A threonine in a surface loop is the hub of this site on a DUF3303 domain-containing protein from Pseudomonadota, with much of the starting nanobody's CDR3 gathered around it. The structures here are computed, and every effect on binding comes from a calculation rather than a measurement.

Target sequence: MLFIVSWSISSANRNSAIERFLKTGGAPPTGVKMLGRWHAVGGASGFGVAEASDPAAIQKWVLEWSDLMTMEVQAALTDEQIAPLLAAAVGKQ

Starting nanobody: EVQLVESGGGLVQPGGSLRLSCAASGFTISDYYMAWFRQAPGKEREFVAESQDEGYTLYGASVVGRFTMSRDDSKNTVYLQMNSLRAEDTAVYYCAARDADGYSSDYDYWGQGTLVTVSS

Modelled complex:
Amino acid sequence: MLFIVSWSISSANRNSAIERFLKTGGAPPTGVKMLGRWHAVGGASGFGVAEASDPAAIQKWVLEWSDLMTMEVQAALTDEQIAPLLAAAVGKQ
Amino acid sequence: EVQLVESGGGLVQPGGSLRLSCAASGFTISDYYMAWFRQAPGKEREFVAESQDEGYTLYGASVVGRFTMSRDDSKNTVYLQMNSLRAEDTAVYYCAARDADGYSSDYDYWGQGTLVTVSS
Repeated sequence: MLFIVSWSISSANRNSAIERFLKTGGAPPTGVKMLGRWHAVGGASGFGVAEASDPAAIQKWVLEWSDLMTMEVQAALTDEQIAPLLAAAVGKQ
Repeated sequence: EVQLVESGGGLVQPGGSLRLSCAASGFTISDYYMAWFRQAPGKEREFVAESQDEGYTLYGASVVGRFTMSRDDSKNTVYLQMNSLRAEDTAVYYCAARDADGYSSDYDYWGQGTLVTVSS
């Protein structure tokens, strides 16, 4: 199952978040496979795409950072996964 | 008994390259996230790289673009290719492993480390 994970950091927590990131690499718990990570120009936010079979692993990752930043998680589909659903939704003509 | 044994450290000039190896015994690395950390004198240990199962490798911000981690499951070994070395890369480099199951953020096994010195 794919997840879009996005974060934002207040100015008050900027230095603490940078320090933890340098020490830990921002590595998620095991059971979470990081597929990519992007940092927004401006330095206060970013997002990543992760794969996990159990959303509890994603929740543990969020809890490891929620003292310093706001993280949002969205379940996501690939083009291959959504294509048949879209076709069904508009009906065959 | 589980062991991680690092090798390949040494003295190198700035701009040089070095390849570290970490041989694992007592477990199969394919079941683990394998990682490199480093600790410079007087500093806290910092993340260098982690190889997850297939695909993605995480890199520390200070080394991304210069270091490449790889693994050879047939030899139960991981490698760290370090290019464009700088004085700031001087540290003891540690190999570490954490079980891919159980949502662990802690590392189960650590090597003794190998010293890399970047100096003229």

The threonine is the target's T30. Nearby, CDR2 meets the target strand carrying K33 and M34, the framework leans on the target around K23, and CDR3 reaches the target helix bearing A57, K60 and E64. Numbering runs sequentially along each chain, without an antibody scheme. Every substitution is made in the nanobody, on the running best.

## Mutant 1: S104N

S104 in CDR3 hydrogen bonds to the target's T30 through its backbone. With asparagine here, the modelled interface improves, and this becomes the running best. N104 keeps the same bonds, while the binder's G102 gains a backbone bond to T30 and its A100 and Y103 give up bonds to that loop. The benefit may come from CDR3 settling differently.

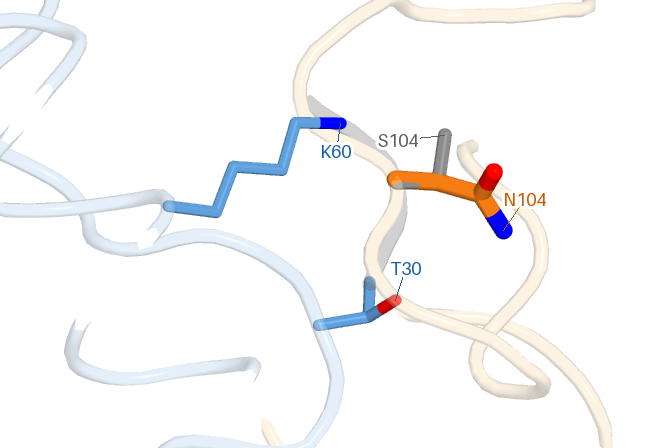
S104N beside the target's T30 and K60, with the old side chain gray, the new one orange and target residues blue. In every panel, a dashed line is a polar contact in that particular model; the text follows the consensus of the predictions, so the two can differ.

## Mutant 2: Y33G+Y103F

Y33 in CDR1 rests on the target's T30 and bonds to the G31 backbone. Y103 in CDR3 lies against the target's D54, A56 and A57, hydrogen bonding to D54. Predicted binding is essentially unchanged, so neither substitution is kept. G33 has no lasting contact and F103 loses the D54 bond, but a new salt bridge from the binder's D53 to the target's K33 may compensate.

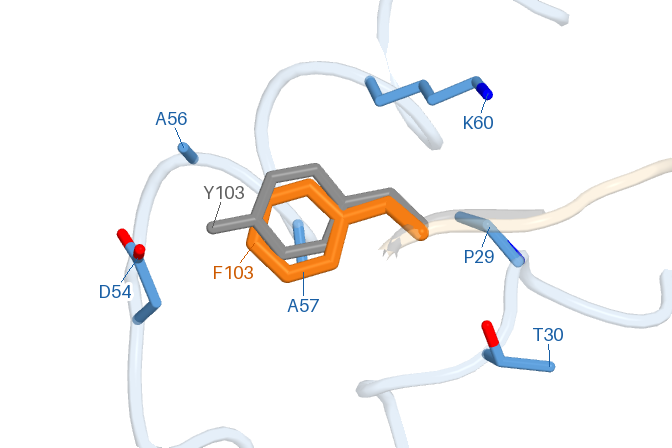
Y103F with the target's D54, A56, A57 and K60.

## Mutant 3: D101Y

D101 in CDR3 only grazes the target's T30. Tyrosine in its place reduces predicted binding. The ring is just as peripheral, and although the binder's Y103 now leans on the target's K60, the contacts do not explain the loss.

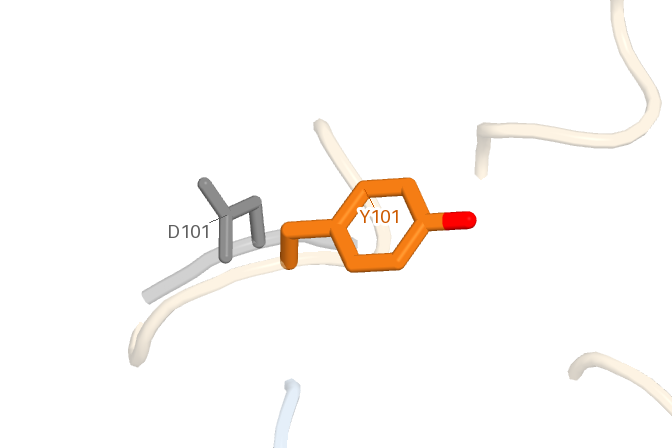
D101Y, with no target residue near enough to draw.

## Mutant 4: G102N

The backbone of G102 in CDR3 bonds to the target's T30. The modelled interface deteriorates with asparagine, which hardly reaches the threonine. The loop probably needs a backbone shape that glycine adopts more easily.

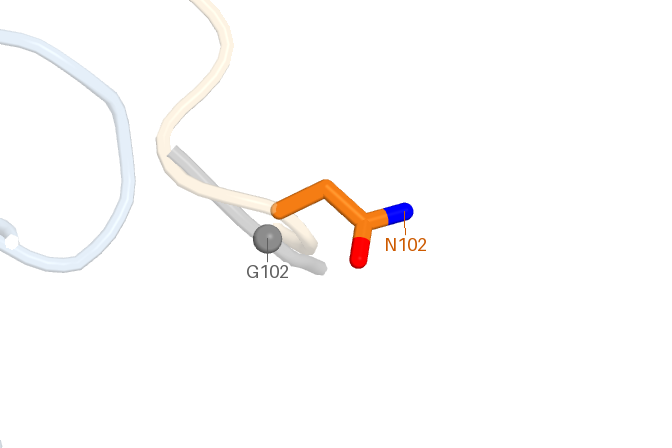
G102N, with no target residue in drawing range.

## Mutant 5: Y56M+G102N

The same glycine substitution now accompanies a change at Y56 in CDR2, which covers the target's M34 and L35. Predicted binding is greatly reduced. M56 bonds backbone to backbone with M34 and touches G36, while N102 again lacks the T30 bond. The drop exceeds that of G102N alone, suggesting that methionine adds a cost here.

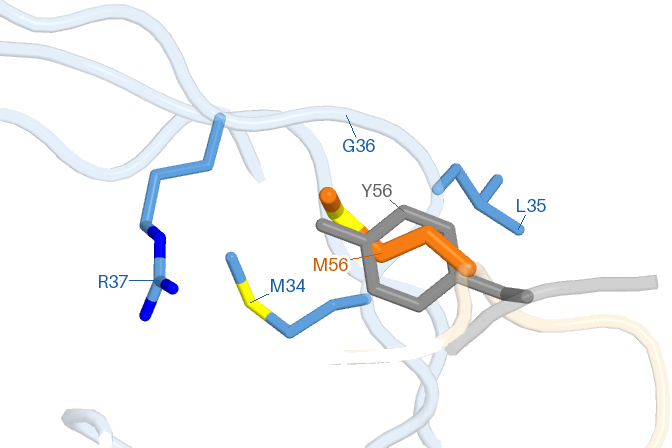
Y56M near the target's M34, L35 and G36, with the old binder laid onto the new pose.

## Mutant 6: G102D

Aspartate is next to replace G102, the backbone partner of the target's T30. Predicted binding is reduced. That bond disappears, and gains elsewhere, including a salt bridge from the binder's E54 to the target's K33, do not offset the change. Both neutral and charged replacements now point to a preference for glycine.

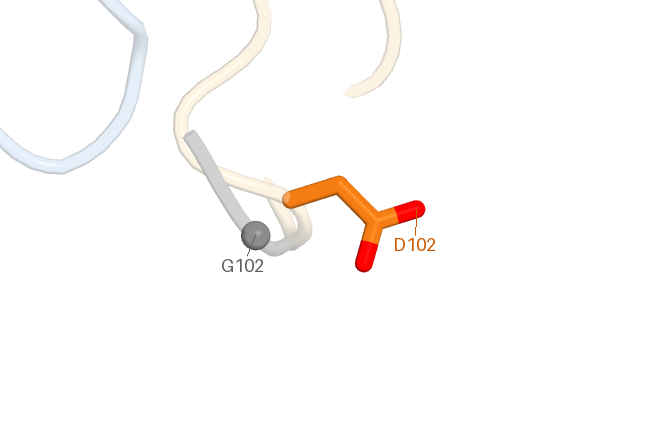
G102D, with no target residue close enough to show.

## Mutant 7: R98Q

R98 in CDR3 lies along the target's T30 and hydrogen bonds to the P28 backbone. With glutamine, the modelled interface deteriorates sharply. Q98 still touches T30 but loses P28, probably because it is too short to reach the carbonyl.

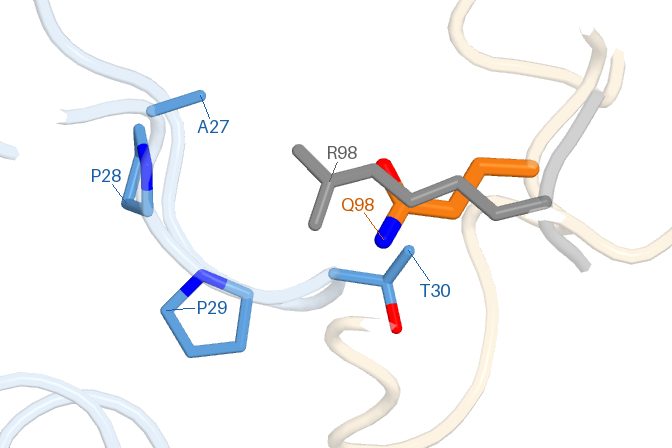
R98Q beside the target's P28, P29 and T30.

## Mutant 8: Y56I+A100G

The binder's Y56 sits on the target's M34 and L35, and A100 in CDR3 makes a backbone bond to T30. The modelled interface holds about level, and the running best stands. I56 shifts to the target's K33, while G100 merely brushes the threonine loop. The binder's G102 also loses its T30 bond, so that bond alone is unlikely to explain the preference for glycine at 102.

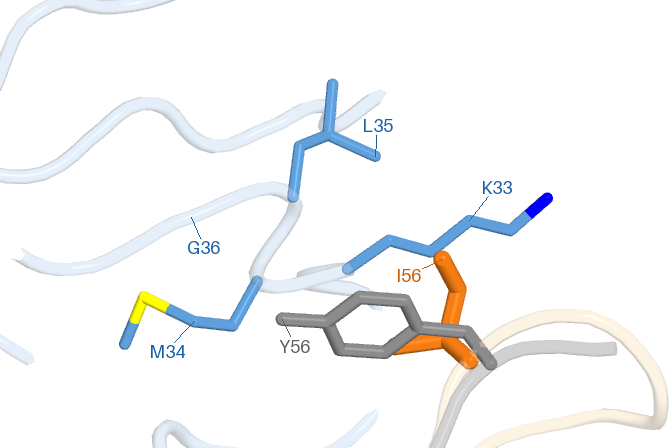
Y56I with the target's K33, M34 and L35.

## Mutant 9: Y103W

The binder's Y103 covers the target's D54, A56 and A57, offering its hydroxyl to D54. Tryptophan leaves predicted binding about the same and is not carried forward. It preserves the packing and the backbone bond to the target's K60, which suggests that the hydroxyl is dispensable.

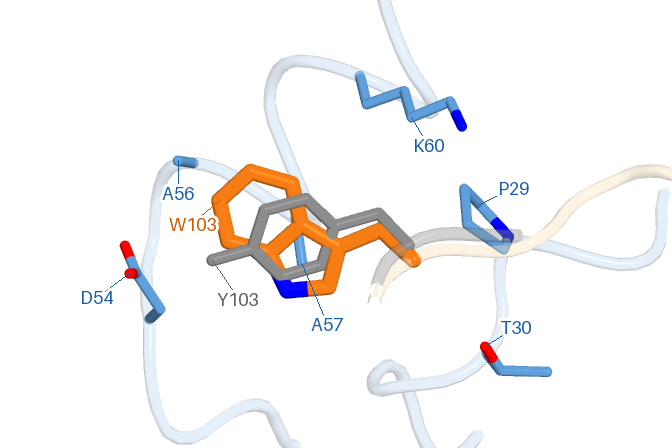
Y103W against the target's D54, A56, A57 and K60.

## Mutant 10: L58G+N104D

L58 in CDR2 touches the target's A27, and the binder's N104 holds T30 through its backbone. Predicted binding falls steeply, and the nanobody can no longer be placed reliably. Lost hydrophobic packing or a new charge near the target's E64 could be responsible, but the two cannot be separated.

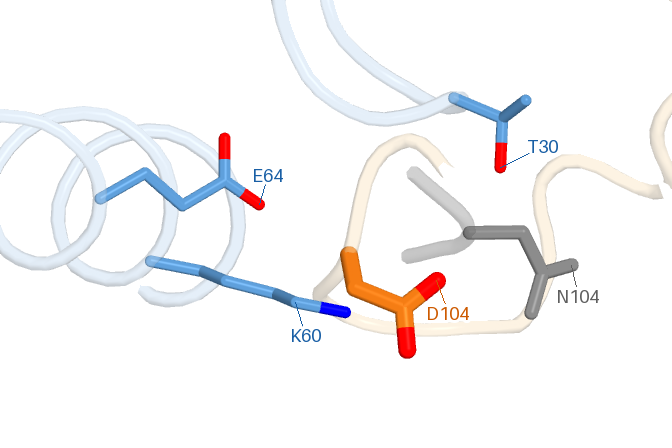
N104D laid onto the earlier design's pose, near the target's T30, K60 and E64.

## Mutant 11: Y33L+Y103F

The binder's Y33 contacts the target's T30 and G31, and its Y103 the patch around D54. Replacing both this way makes the modelled interface deteriorate badly, leaving no trustworthy pose. Only position 33 differs from mutant 2, so leucine fares much worse than glycine alongside F103. Perhaps its branched, nonpolar tip fits poorly against the target's polar backbone.

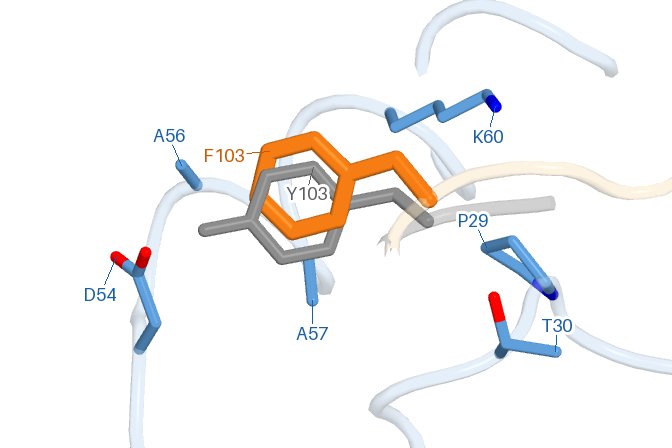
Y103F among the target's T30, D54, A57 and K60.

## Mutant 12: D53S+S105Y

D53 in CDR2 skims the target's K33, and S105 in CDR3 hydrogen bonds to the target's E64. Predicted binding is strongly reduced. S53 makes no stable contact, while Y105 spreads over the target's P28, P29, K60 and E64 without the hydrogen bond. The framework's F47 also loses its backbone bond to the target's L22, so the ring may nudge the binder aside, though removing the aspartate could matter too.

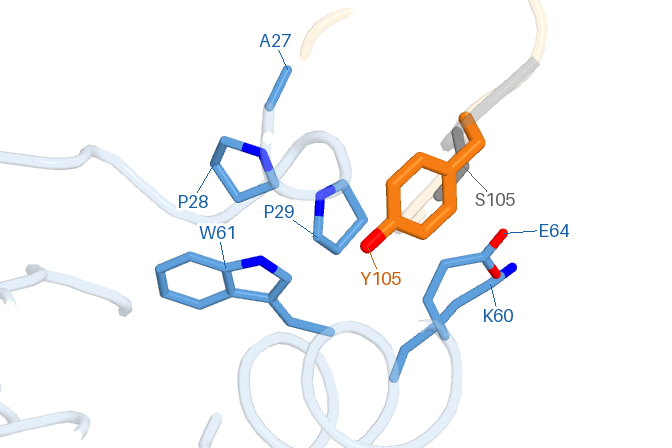
S105Y amid the target's P28, P29, K60 and E64.

## Mutant 13: Y33R+Y103M

The same binder tyrosines change again, Y33 on the target's T30 and G31 and Y103 on D54, A56 and A57. Predicted binding is improved, and both substitutions join the running best. R33 stays on T30 and bonds to the target's V32 backbone, a natural partner for arginine. M103 leaves D54 but keeps both alanines and the K60 bond, plausibly suiting this small nonpolar patch. Either could supply the gain.

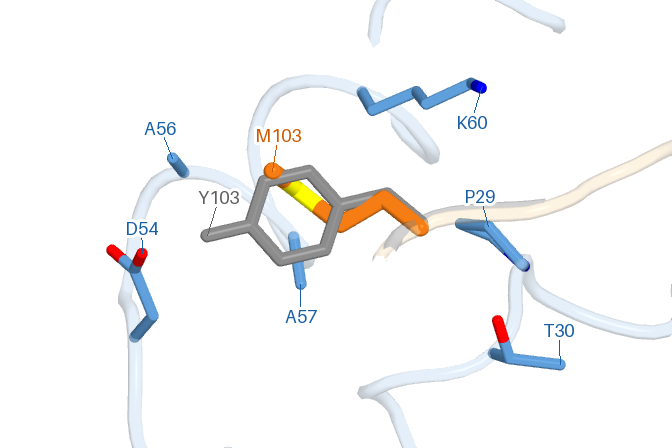
Y103M with the target's D54, A56, A57 and K60.

## Mutant 14: R33Y+S105Y

The binder's R33 engages the target's T30 and V32, and its S105 bonds to E64. With tyrosine at both positions, the modelled interface deteriorates. Y33 keeps arginine's contacts, whereas Y105 again trades a hydrogen bond for packing as F47 loses its bond to the target's L22. The recurrence casts suspicion on bulk at 105 without isolating it.

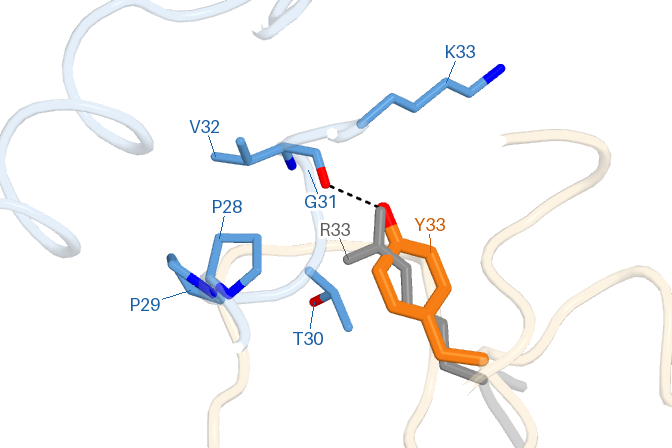
R33Y beside the target's T30, G31 and V32.

## Mutant 15: D101N+N104Y

In CDR3, D101 scarcely meets the target's T30, while N104 is tied to it by backbone bonds. Predicted binding is much reduced, and the pose is too uncertain to read. A ring at 104 might disrupt the loop, but position 101 has already proved sensitive on its own.

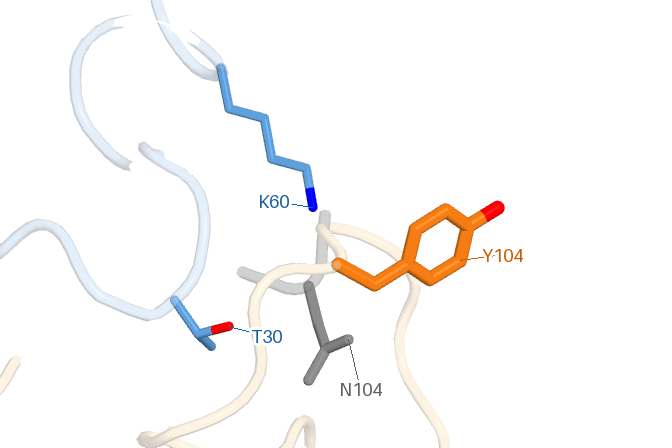
N104Y near the target's T30 and K60.

## Mutant 16: Y56S+L58I

In CDR2, Y56 lies on the target's M34 and L35, and L58 on A27. The modelled interface improves, making this the running best. S56 hardly touches the strand, but I58 reaches both A27 and M34. The binder's Q52 now packs against the target's K33, and its D53 forms a salt bridge with that lysine. Together the substitutions seem to let CDR2 seat more snugly.

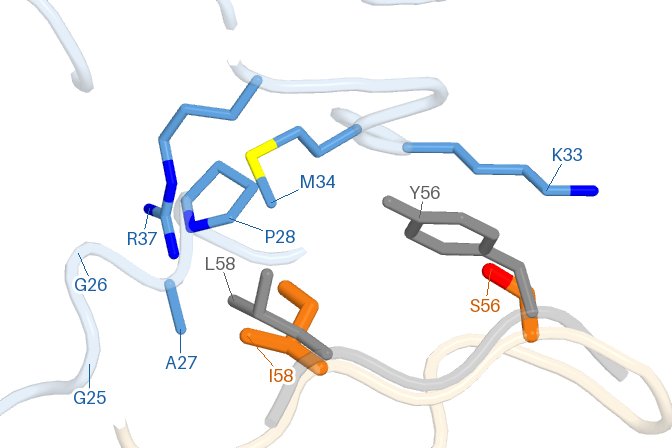
Y56S+L58I with the target's A27, K33 and M34.

## Mutant 17: R33Y+N104S

Two binder positions revert: R33, on the target's T30 and V32, and N104, which by now also packs and bonds to T30 through its side chain. Predicted binding drops sharply. Y33 bonds to the target's G31 and V32, but S104 keeps only backbone bonds, and the binder's Q52 loses its packing on the strand. A looser hold on both loop and strand may outweigh the hydrogen bonds gained elsewhere.

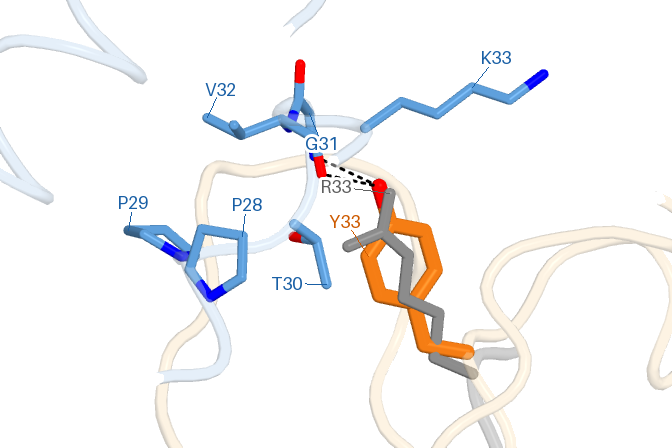
R33Y along the target's T30, G31, V32 and K33.

## Mutant 18: M103Y+N104S

Here the binder's M103, on the target's A56 and A57, reverts along with N104, on T30. The modelled interface deteriorates. Y103 regains its bond to the target's D54, but S104 lacks asparagine's side-chain contacts, and the binder's D53 loses its salt bridge. N104S is common to both reversions, consistent with asparagine's benefit in mutant 1.

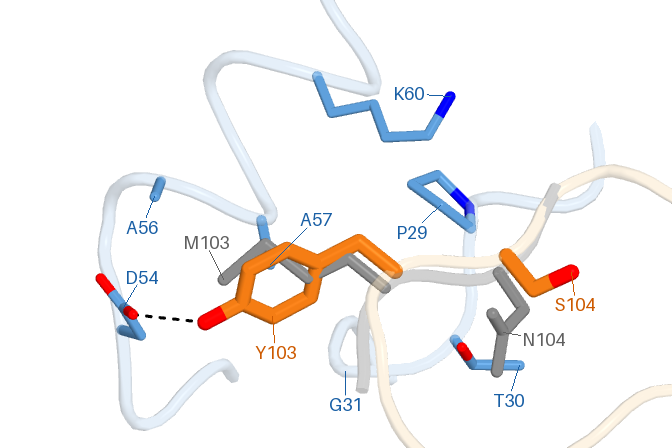
M103Y+N104S with the target's T30, D54, A57 and K60.

## What the target wants

The best design is mutant 16, carrying Y33R+Y56S+L58I+Y103M+S104N. Its predicted binding is greatly improved over the start, and its interface is modelled with confidence.

Final sequence: EVQLVESGGGLVQPGGSLRLSCAASGFTISDYRMAWFRQAPGKEREFVAESQDEGSTIYGASVVGRFTMSRDDSKNTVYLQMNSLRAEDTAVYYCAARDADGMNSDYDYWGQGTLVTVSS

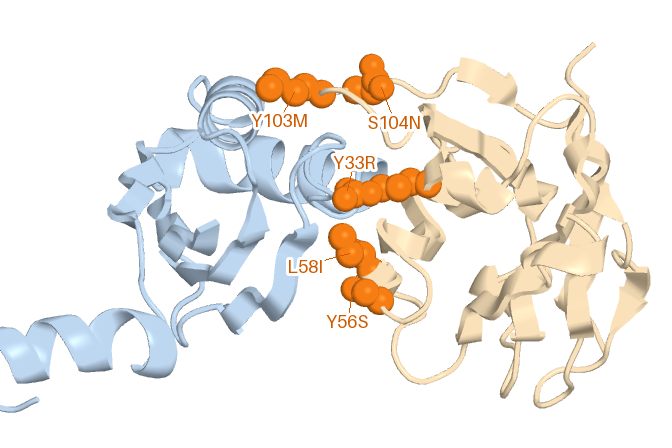
The final complex, with the target pale blue, the binder pale orange and side chains that differ from the start as orange spheres.

The predictions favor a binder that surrounds the target's T30 loop with hydrogen bonds, many involving backbone. The clearest preferences are in CDR3: a long donor, arginine, at 98, a flexible glycine at 102 and asparagine at 104. Arginine at 33 with methionine at 103 is favored as a pair, and 103 appears to need nonpolar packing more than a bond to the target's D54.

Along the strand, the models favor a small serine at 56 together with isoleucine at 58, with the binder's Q52 and D53 engaging the target's K33. The framework's E44 and F47 hold the region around the target's K23, though neither is varied.

The predictions argue against shortening R98, replacing G102, or placing tyrosine at 101 or leucine at 33. Less certainly, since the evidence comes from paired substitutions, they disfavor glycine at 58, an acid or a ring at 104, and tyrosine in place of the small, hydrogen-bonding S105.